Designing a minibinder for a bacterial avidin family protein

How does a small helical protein grip a surface that is both oily and charged? The site on this bacterial avidin family protein combines a helix, where leucines and methionines lie among arginines, with strands bearing acidic and basic side chains. A binder has to cover the nonpolar groups while accommodating the charges beside them.

Target sequence: MTTDLSGTWLGTYWHNGEPTRFEATLVQGGNGLSGRMQDDGPLGEAQVVGDIVGRKVSFSKTYIGAQSHSIDYAGTISEEGDSISGSWIIRGTRHSGNWEAKRGGDDLMQQLRRRMEQQTPVGAK

Starting binder sequence: SARILFGAFQRATRDALMDMIVWIDEGGSEEHRQAAVAEFRVFVRRYRAAVAALKAEGADDDLREAEETYRQVTGFTRRLFGNVQ

Folding the sequences together gives this model.
Amino acid sequence: MTTDLSGTWLGTYWHNGEPTRFEATLVQGGNGLSGRMQDDGPLGEAQVVGDIVGRKVSFSKTYIGAQSHSIDYAGTISEEGDSISGSWIIRGTRHSGNWEAKRGGDDLMQQLRRRMEQQTPVGAK
Amino acid sequence: SARILFGAFQRATRDALMDMIVWIDEGGSEEHRQAAVAEFRVFVRRYRAAVAALKAEGADDDLREAEETYRQVTGFTRRLFGNVQ
């Protein structure tokens, strides 16, 4: 089963234990993945190019406009298709860490609505 | 800028929604409830900052979106946890 990663994702990566939040907008065509990431910090915006095979995702993240370098991200998509977790590395260095992301936008809203429709909320079935 | 603050609000929105989903999926645990309430409080703070900036820049479409999102998320929180501040 092919998971479609198109859409908005919210995540965090850790470097030396320090978190940086990010937002990604991804577009998937076939096994190909592209998009942009916006860090919550001074490094700013980056381009994403990669692929997905099954529930495994791999991409390069390249910051725009500054000294260009690429960070390799790898992760596993949850069975529900709404979260990803994994690791990143800057090739040729010892810099690496973990990252995670959760599907954003209307998908999370719909996911919550479905759960609440199946749940017995206060005062209802 | 309004763009930056609206983006921070959107991220806080998604974090709040996710913590509610996790709370439901984990059977309503107190630990996950505390996390969801904490994230909701962040969401409210980010809403207030974004609205102020969006009004100042006259970004009417984004303002309407923020207000609708706020209504929906607060509705979910109230339904799951009751009134929180």
């Amino acid at each position: 089963m092919t998971t479609d990663l198109s859409g908005t994702w919210l995540g965090t990566y850790w470097h030396n234990g320090e978190p940086t939040r990010f937002e990604a907008t991804l577009v998937q065509g076939g096994n190909g993945l592209s998009g942009r990431m916006q860090d919550d910090g001074p490094l700013g915006e980056a381009q994403v190019v990669g692929d997905i095979v099954g529930r495994k995702v791999s991409f390069s993240k390249t910051y725009i406009g500054a000294q260009s370098h690429s960070i390799d991200y790898a992760g596993t998509i949850s069975e529900e298709g709404d979260s990803i977790s994994g690791s990143w590395i800057i090739r040729g260095t010892r810099h690496s860490g973990n990252w995670e992301a959760k599907r954003g936008g209307d998908d999370l809203m719909q996911q919550l609505r479905r759960r609440m429709e199946q749940q017995t909320p206060v005062g209802a079935k | 800028s309004a763009r930056i603050l609206f983006g921070a609000f959107q991220r806080a929105t998604r974090d709040a929604l996710m913590d509610m989903i996790v709370w439901i999926d984990e059977g309503g645990s107190e630990e996950h409830r505390q996390a969801a309430v904490a994230e909701f409080r962040v969401f409210v703070r980010r809403y207030r900052a974004a609205v102020a900036a969006l009004k100042a820049e006259g970004a009417d479409d984004d303002l309407r979106e923020a207000e609708e999102t706020y209504r929906q998320v607060t509705g979910f929180t109230r339904r799951l946890f009751g009134n929180v501040q």

All structures and outcomes here come from computation, not from experiment. Each design makes one replacement in the best binder so far, called the reference, which at first is the starting sequence.

Design 1. Binder Arg79, in helix 3, rests against target Met116. What is the net effect of p.Arg79Ile on binding? Result: No net effect is predicted. Isoleucine also touches Met116, suggesting that this contact does not need a charge.

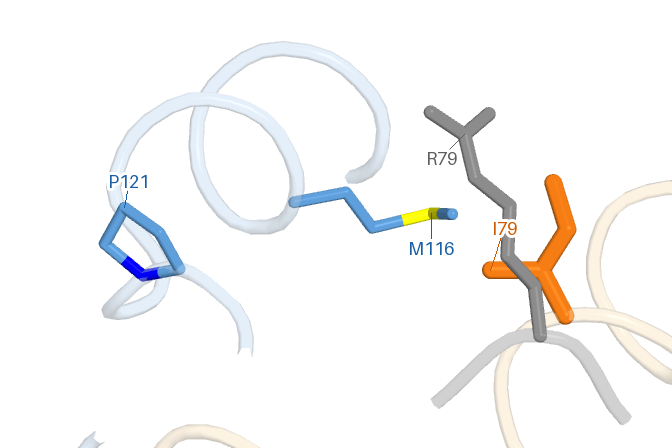
The p.Arg79Ile replacement near target Met116 and Pro121, with the old side chain gray, the new one orange and target residues blue. Each close-up shows one of several predicted models, with close polar atoms joined by dashes; only those that persist from model to model count as bonds in the text.

Design 2. Binder Ile21, in helix 1, lies against target Leu112 and Arg115. If built, would p.Ile21Tyr beat the reference? Result: Probably not; it is predicted to fall short. No reliable pose emerges, so we can only guess that the rigid ring fits poorly.

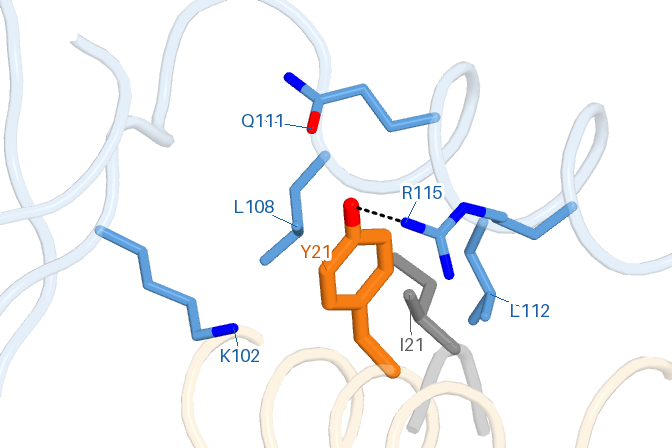
The p.Ile21Tyr replacement near target Lys102, Leu112 and Arg115.

Design 3. Return to binder Arg79 and its contact with target Met116. Could p.Arg79Met give a tighter hold? Result: No, the modelled hold stays similar. Methionine keeps the contact, apparently serving as well as arginine's hydrocarbon stem. Elsewhere, binder Ile21 reaches target Lys102, while binder Glu26 comes near the like-charged target Glu100.

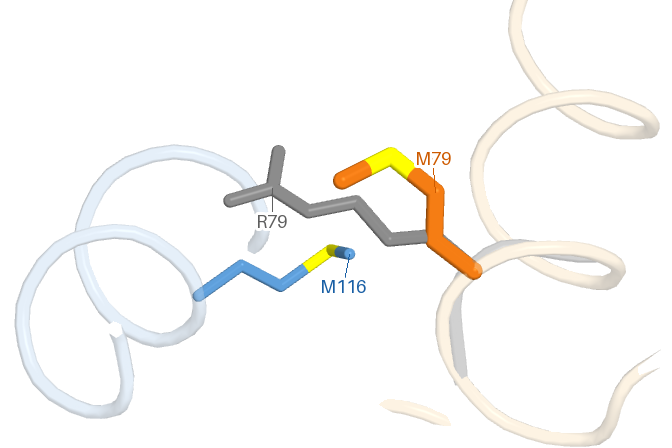
The p.Arg79Met replacement beside target Met116, with the old binder laid onto the new pose.

Design 4. Binder Leu17, in helix 1, touches target Leu108 and Met109. In the model, does p.Leu17Ser tighten or loosen the complex? Result: Neither; predicted binding is about the same. Serine keeps only Leu108, but binder Val73 now meets target Met109, and binder Arg79 hydrogen-bonds to the backbone of target Met116. These gains may offset the loss.

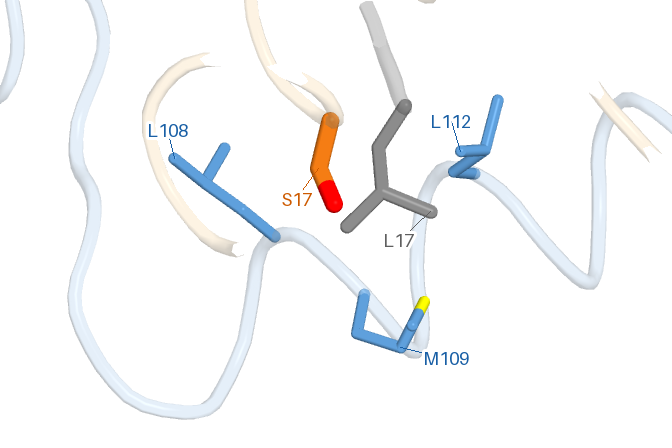
The p.Leu17Ser replacement near target Leu108, Met109 and Leu112.

Design 5. Binder Glu39, in helix 2, makes no lasting contact with the target. What is the net effect of p.Glu39Met? Result: A net gain in predicted binding, and this design becomes the reference. Methionine only grazes target Arg21, too little to explain the gain.

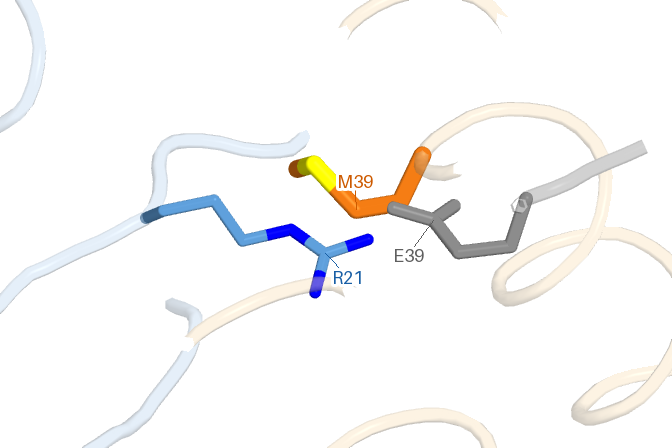
The p.Glu39Met replacement beside target Arg21.

Design 6. In this reference, binder Ile21 contacts target Lys102, Leu112 and Arg115. Would p.Ile21Gln, once made, bind better? Result: Probably not; it is expected to fall far short. The model cannot place the binder with confidence. Glutamine may give up nonpolar packing without making polar contacts that repay it.

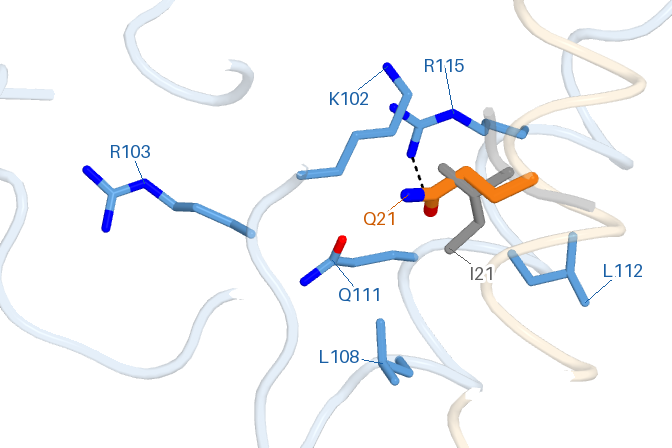
The p.Ile21Gln replacement near target Lys102, Gln111, Leu112 and Arg115.

Design 7. Binder Leu80, in helix 3, leans on target Met116. Could p.Leu80Tyr strengthen the hold? Result: No, the computed hold is looser. The pose is uncertain, but a larger ring with a polar tip may suit the methionine surface less well than leucine does.

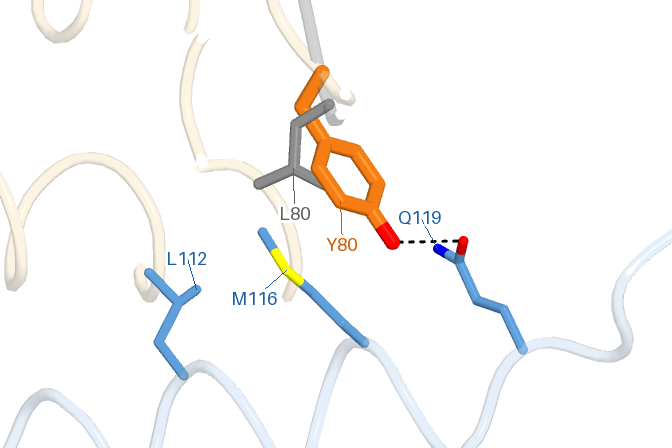
The p.Leu80Tyr replacement near target Leu112, Met116 and Gln119.

Design 8. Binder Ala35, in helix 2, just brushes target Arg21. Does p.Ala35Gln tighten or loosen the modelled complex? Result: Neither; the prediction hardly moves. Glutamine makes the same glancing contact, suggesting that this position is peripheral.

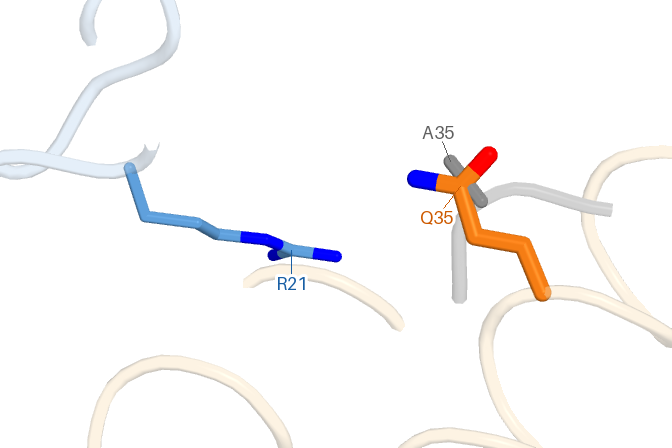
The p.Ala35Gln replacement beside target Arg21.

Design 9. Binder Phe76, in helix 3, covers target Met109, Leu112 and Met116. What does p.Phe76Tyr do to binding overall? Result: No net effect is computed. Tyrosine keeps these partners and also touches target Arg113. The shared aromatic ring probably does the work, with no evident benefit from the hydroxyl.

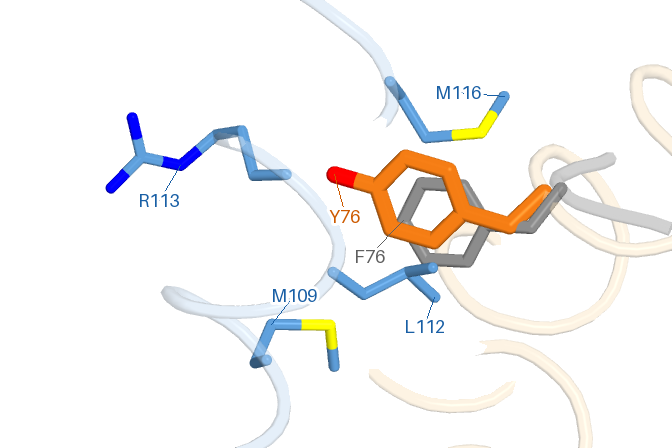
The p.Phe76Tyr replacement near target Met109, Leu112, Arg113 and Met116.

Design 10. Consider binder Ile21 again, set against target Lys102, Leu112 and Arg115. If built, would p.Ile21Arg outdo the reference? Result: Most likely, yes; predicted binding improves, and the new reference carries both Met39 and Arg21. The new arginine hydrogen-bonds to target Gln111 and the backbone of target Arg103, and lies along target Leu108 and Arg115. Its reach and hydrogen bonds plausibly outweigh repulsion from Arg115. Elsewhere, binder Arg11 gains a salt bridge to target Asp40, while binder Arg14 leaves target Leu108 and binder Asp25 loses its bridge to target Lys102.

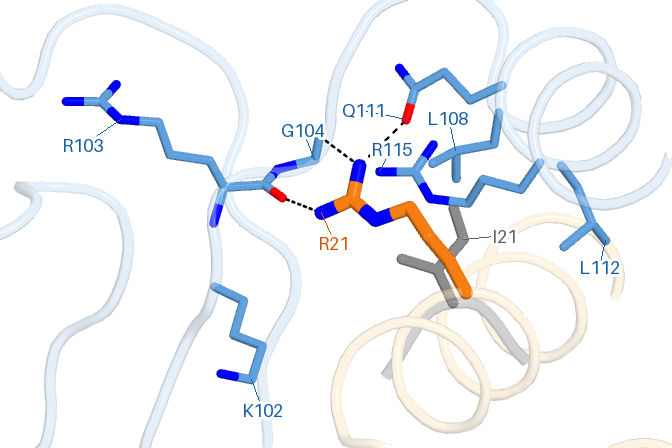
The p.Ile21Arg replacement near target Arg103, Leu108, Gln111 and Arg115.

Design 11. Binder Gly27 sits in a loop with no consistent target partner. Could p.Gly27Asn give a firmer hold? Result: No, a looser hold is predicted. Asparagine finds no partner either, although binder Ile24 gains contact with target Gln119. The contacts do not explain the loss; perhaps the loop needs glycine's backbone freedom.

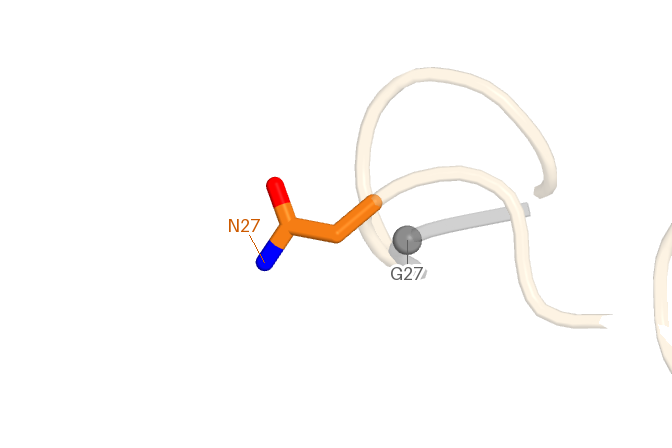
The p.Gly27Asn replacement, with no target residue close enough to be drawn.

Design 12. Binder Arg79 still rests on target Met116. In the model, does p.Arg79Trp tighten or loosen the complex? Result: It loosens the modelled complex greatly, leaving no dependable pose. Isoleucine and methionine are tolerated here in an earlier reference, so tryptophan's bulk is a likelier cause than the lost charge.

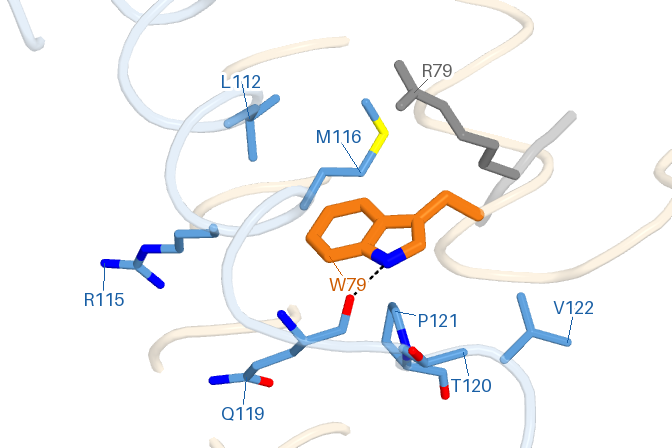
The p.Arg79Trp replacement near target Arg115, Met116, Gln119 and Pro121.

Design 13. Binder Asp19, in helix 1, forms a salt bridge with target Arg21. What is the net effect of p.Asp19Glu? Result: A large net loss in predicted binding, with no trustworthy pose. The charge is unchanged, so the extra methylene may put the carboxylate out of position.

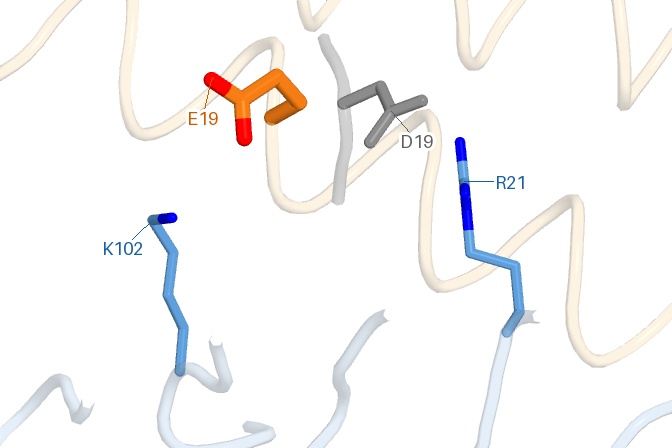
The p.Asp19Glu replacement near target Arg21 and Lys102.

Design 14. Binder Phe76 now touches target Met109, Leu112, Arg113 and Met116. Would p.Phe76Tyr, built on the present reference, bind better? Result: Probably not; it is predicted to fall short. Tyrosine keeps the same partners and binder Arg14 regains target Leu108, so the contacts leave the loss unexplained. A replacement that is neutral in one background can be costly in another.

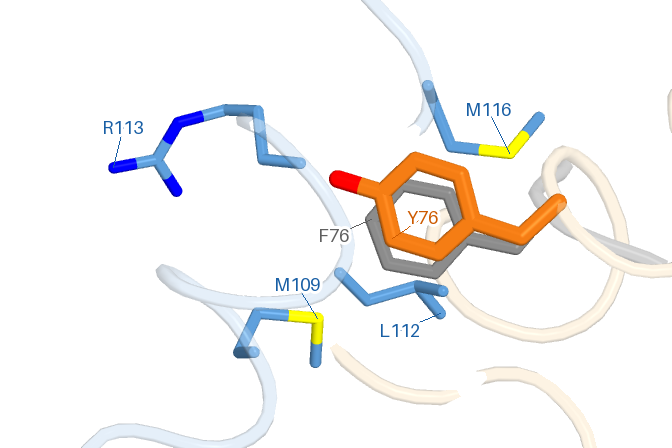
The p.Phe76Tyr replacement beside target Met109, Leu112, Arg113 and Met116.

Design 15. Binder Leu17 sits against target Leu108 and Met109. Could p.Leu17Asn tighten the hold? Result: No, the expected hold is far looser, and the binder's placement is unresolved. An amide may be harder to bury on this oily patch than the small serine, although the reference has also changed since that design.

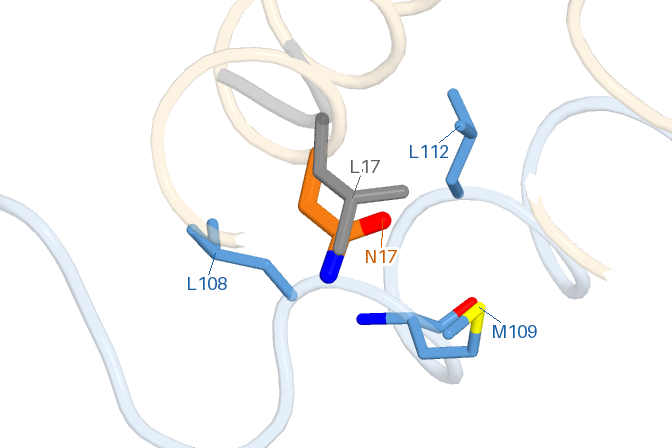
The p.Leu17Asn variant laid onto the earlier design's pose, near target Leu108, Met109 and Leu112.

Design 16. Binder Leu80 contacts target Met116. Does p.Leu80Gln tighten or loosen the computed complex? Result: It is predicted to loosen it greatly, and no convincing pose appears. Together with the tyrosine result, this suggests a preference for a nonpolar side chain of moderate size.

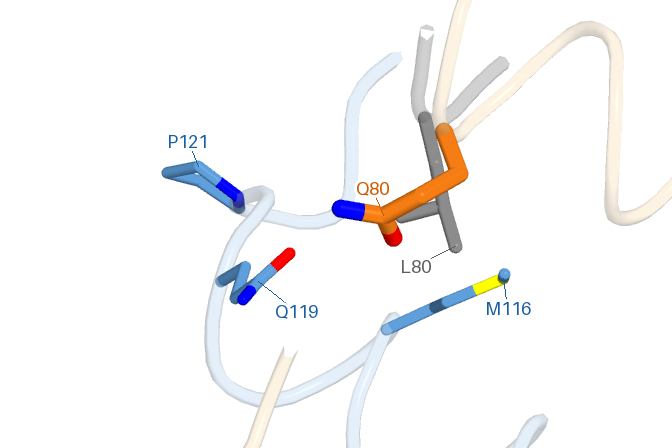
The p.Leu80Gln replacement near target Met116, Gln119 and Pro121.

Design 17. Binder Asp15, in helix 1, touches target Arg21 and lies near target Asp40, which shares its charge. What is the net effect of p.Asp15Phe? Result: A large net gain in predicted binding, making this the reference. The ring spreads over target Leu10, Arg21, Phe22, Glu23 and Asp40, probably trading charge repulsion for broad packing on the strands. Binder Arg11 gains contact with target Glu23, binder Arg14 regains target Leu108, and binder Glu26 forms a salt bridge with target Lys102. Binder Met39 loses touch with target Arg21.

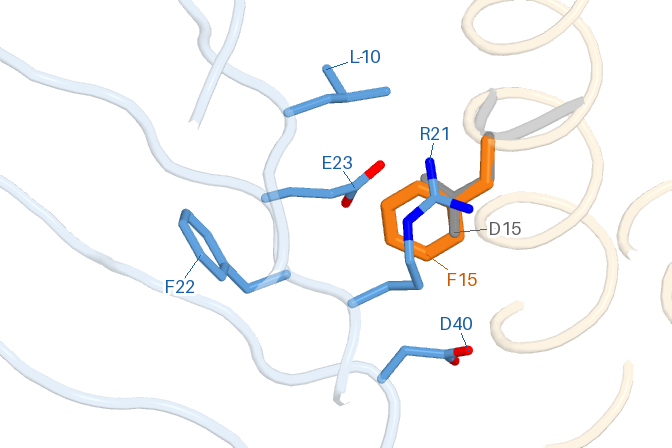
The p.Asp15Phe replacement near target Leu10, Arg21, Phe22, Glu23 and Asp40.

Design 18. Binder Arg14, in helix 1, touches target Leu108 and lies against target Glu23 in a salt bridge. If built, would p.Arg14Lys beat the reference? Result: Probably not; they are predicted to be about even. Lysine keeps the bridge and exchanges Leu108 for target Leu10, while binder Arg11 and Phe15 lose contact with Glu23. The positive charge seems to matter more than the group that carries it.

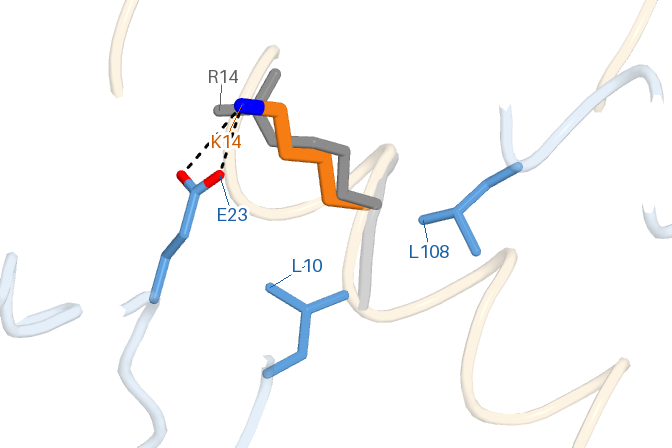
The p.Arg14Lys replacement near target Leu10, Glu23 and Leu108.

The best design overall is design 17, which carries p.Asp15Phe, p.Ile21Arg and p.Glu39Met. Its interface is modelled with confidence, and it is predicted to bind far better than the start.

Final binder sequence: SARILFGAFQRATRFALMDMRVWIDEGGSEEHRQAAVAMFRVFVRRYRAAVAALKAEGADDDLREAEETYRQVTGFTRRLFGNVQ

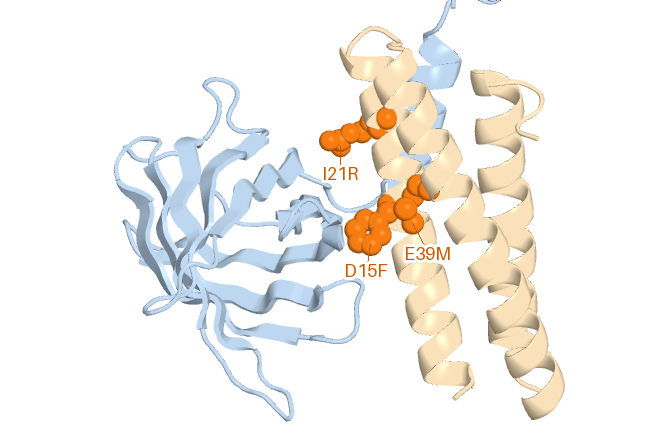
The whole final complex, with the target pale blue, the binder pale orange and side chains that differ from the start as orange spheres.

What, then, does this target want? Over its strands, the predictions favor an aromatic ring at binder position 15, a positive charge at 14 for target Glu23, and the short aspartate at 19 for target Arg21. At binder position 21 they favor arginine, which reaches target Gln111 and the backbone of target Arg103. Along the target helix, they favor keeping binder Leu17, Phe76 and Leu80 against the exposed leucines and methionines, while binder position 79 accepts arginine, isoleucine or methionine. Binder Met39 and Gly27 are also preferred, for reasons the contacts do not reveal.

In the binder, the predictions argue against amides at 17, 21 and 80, tyrosine at 21 and 80, tryptophan at 79 and glutamate at 19. Tyrosine at 76 is neutral at best.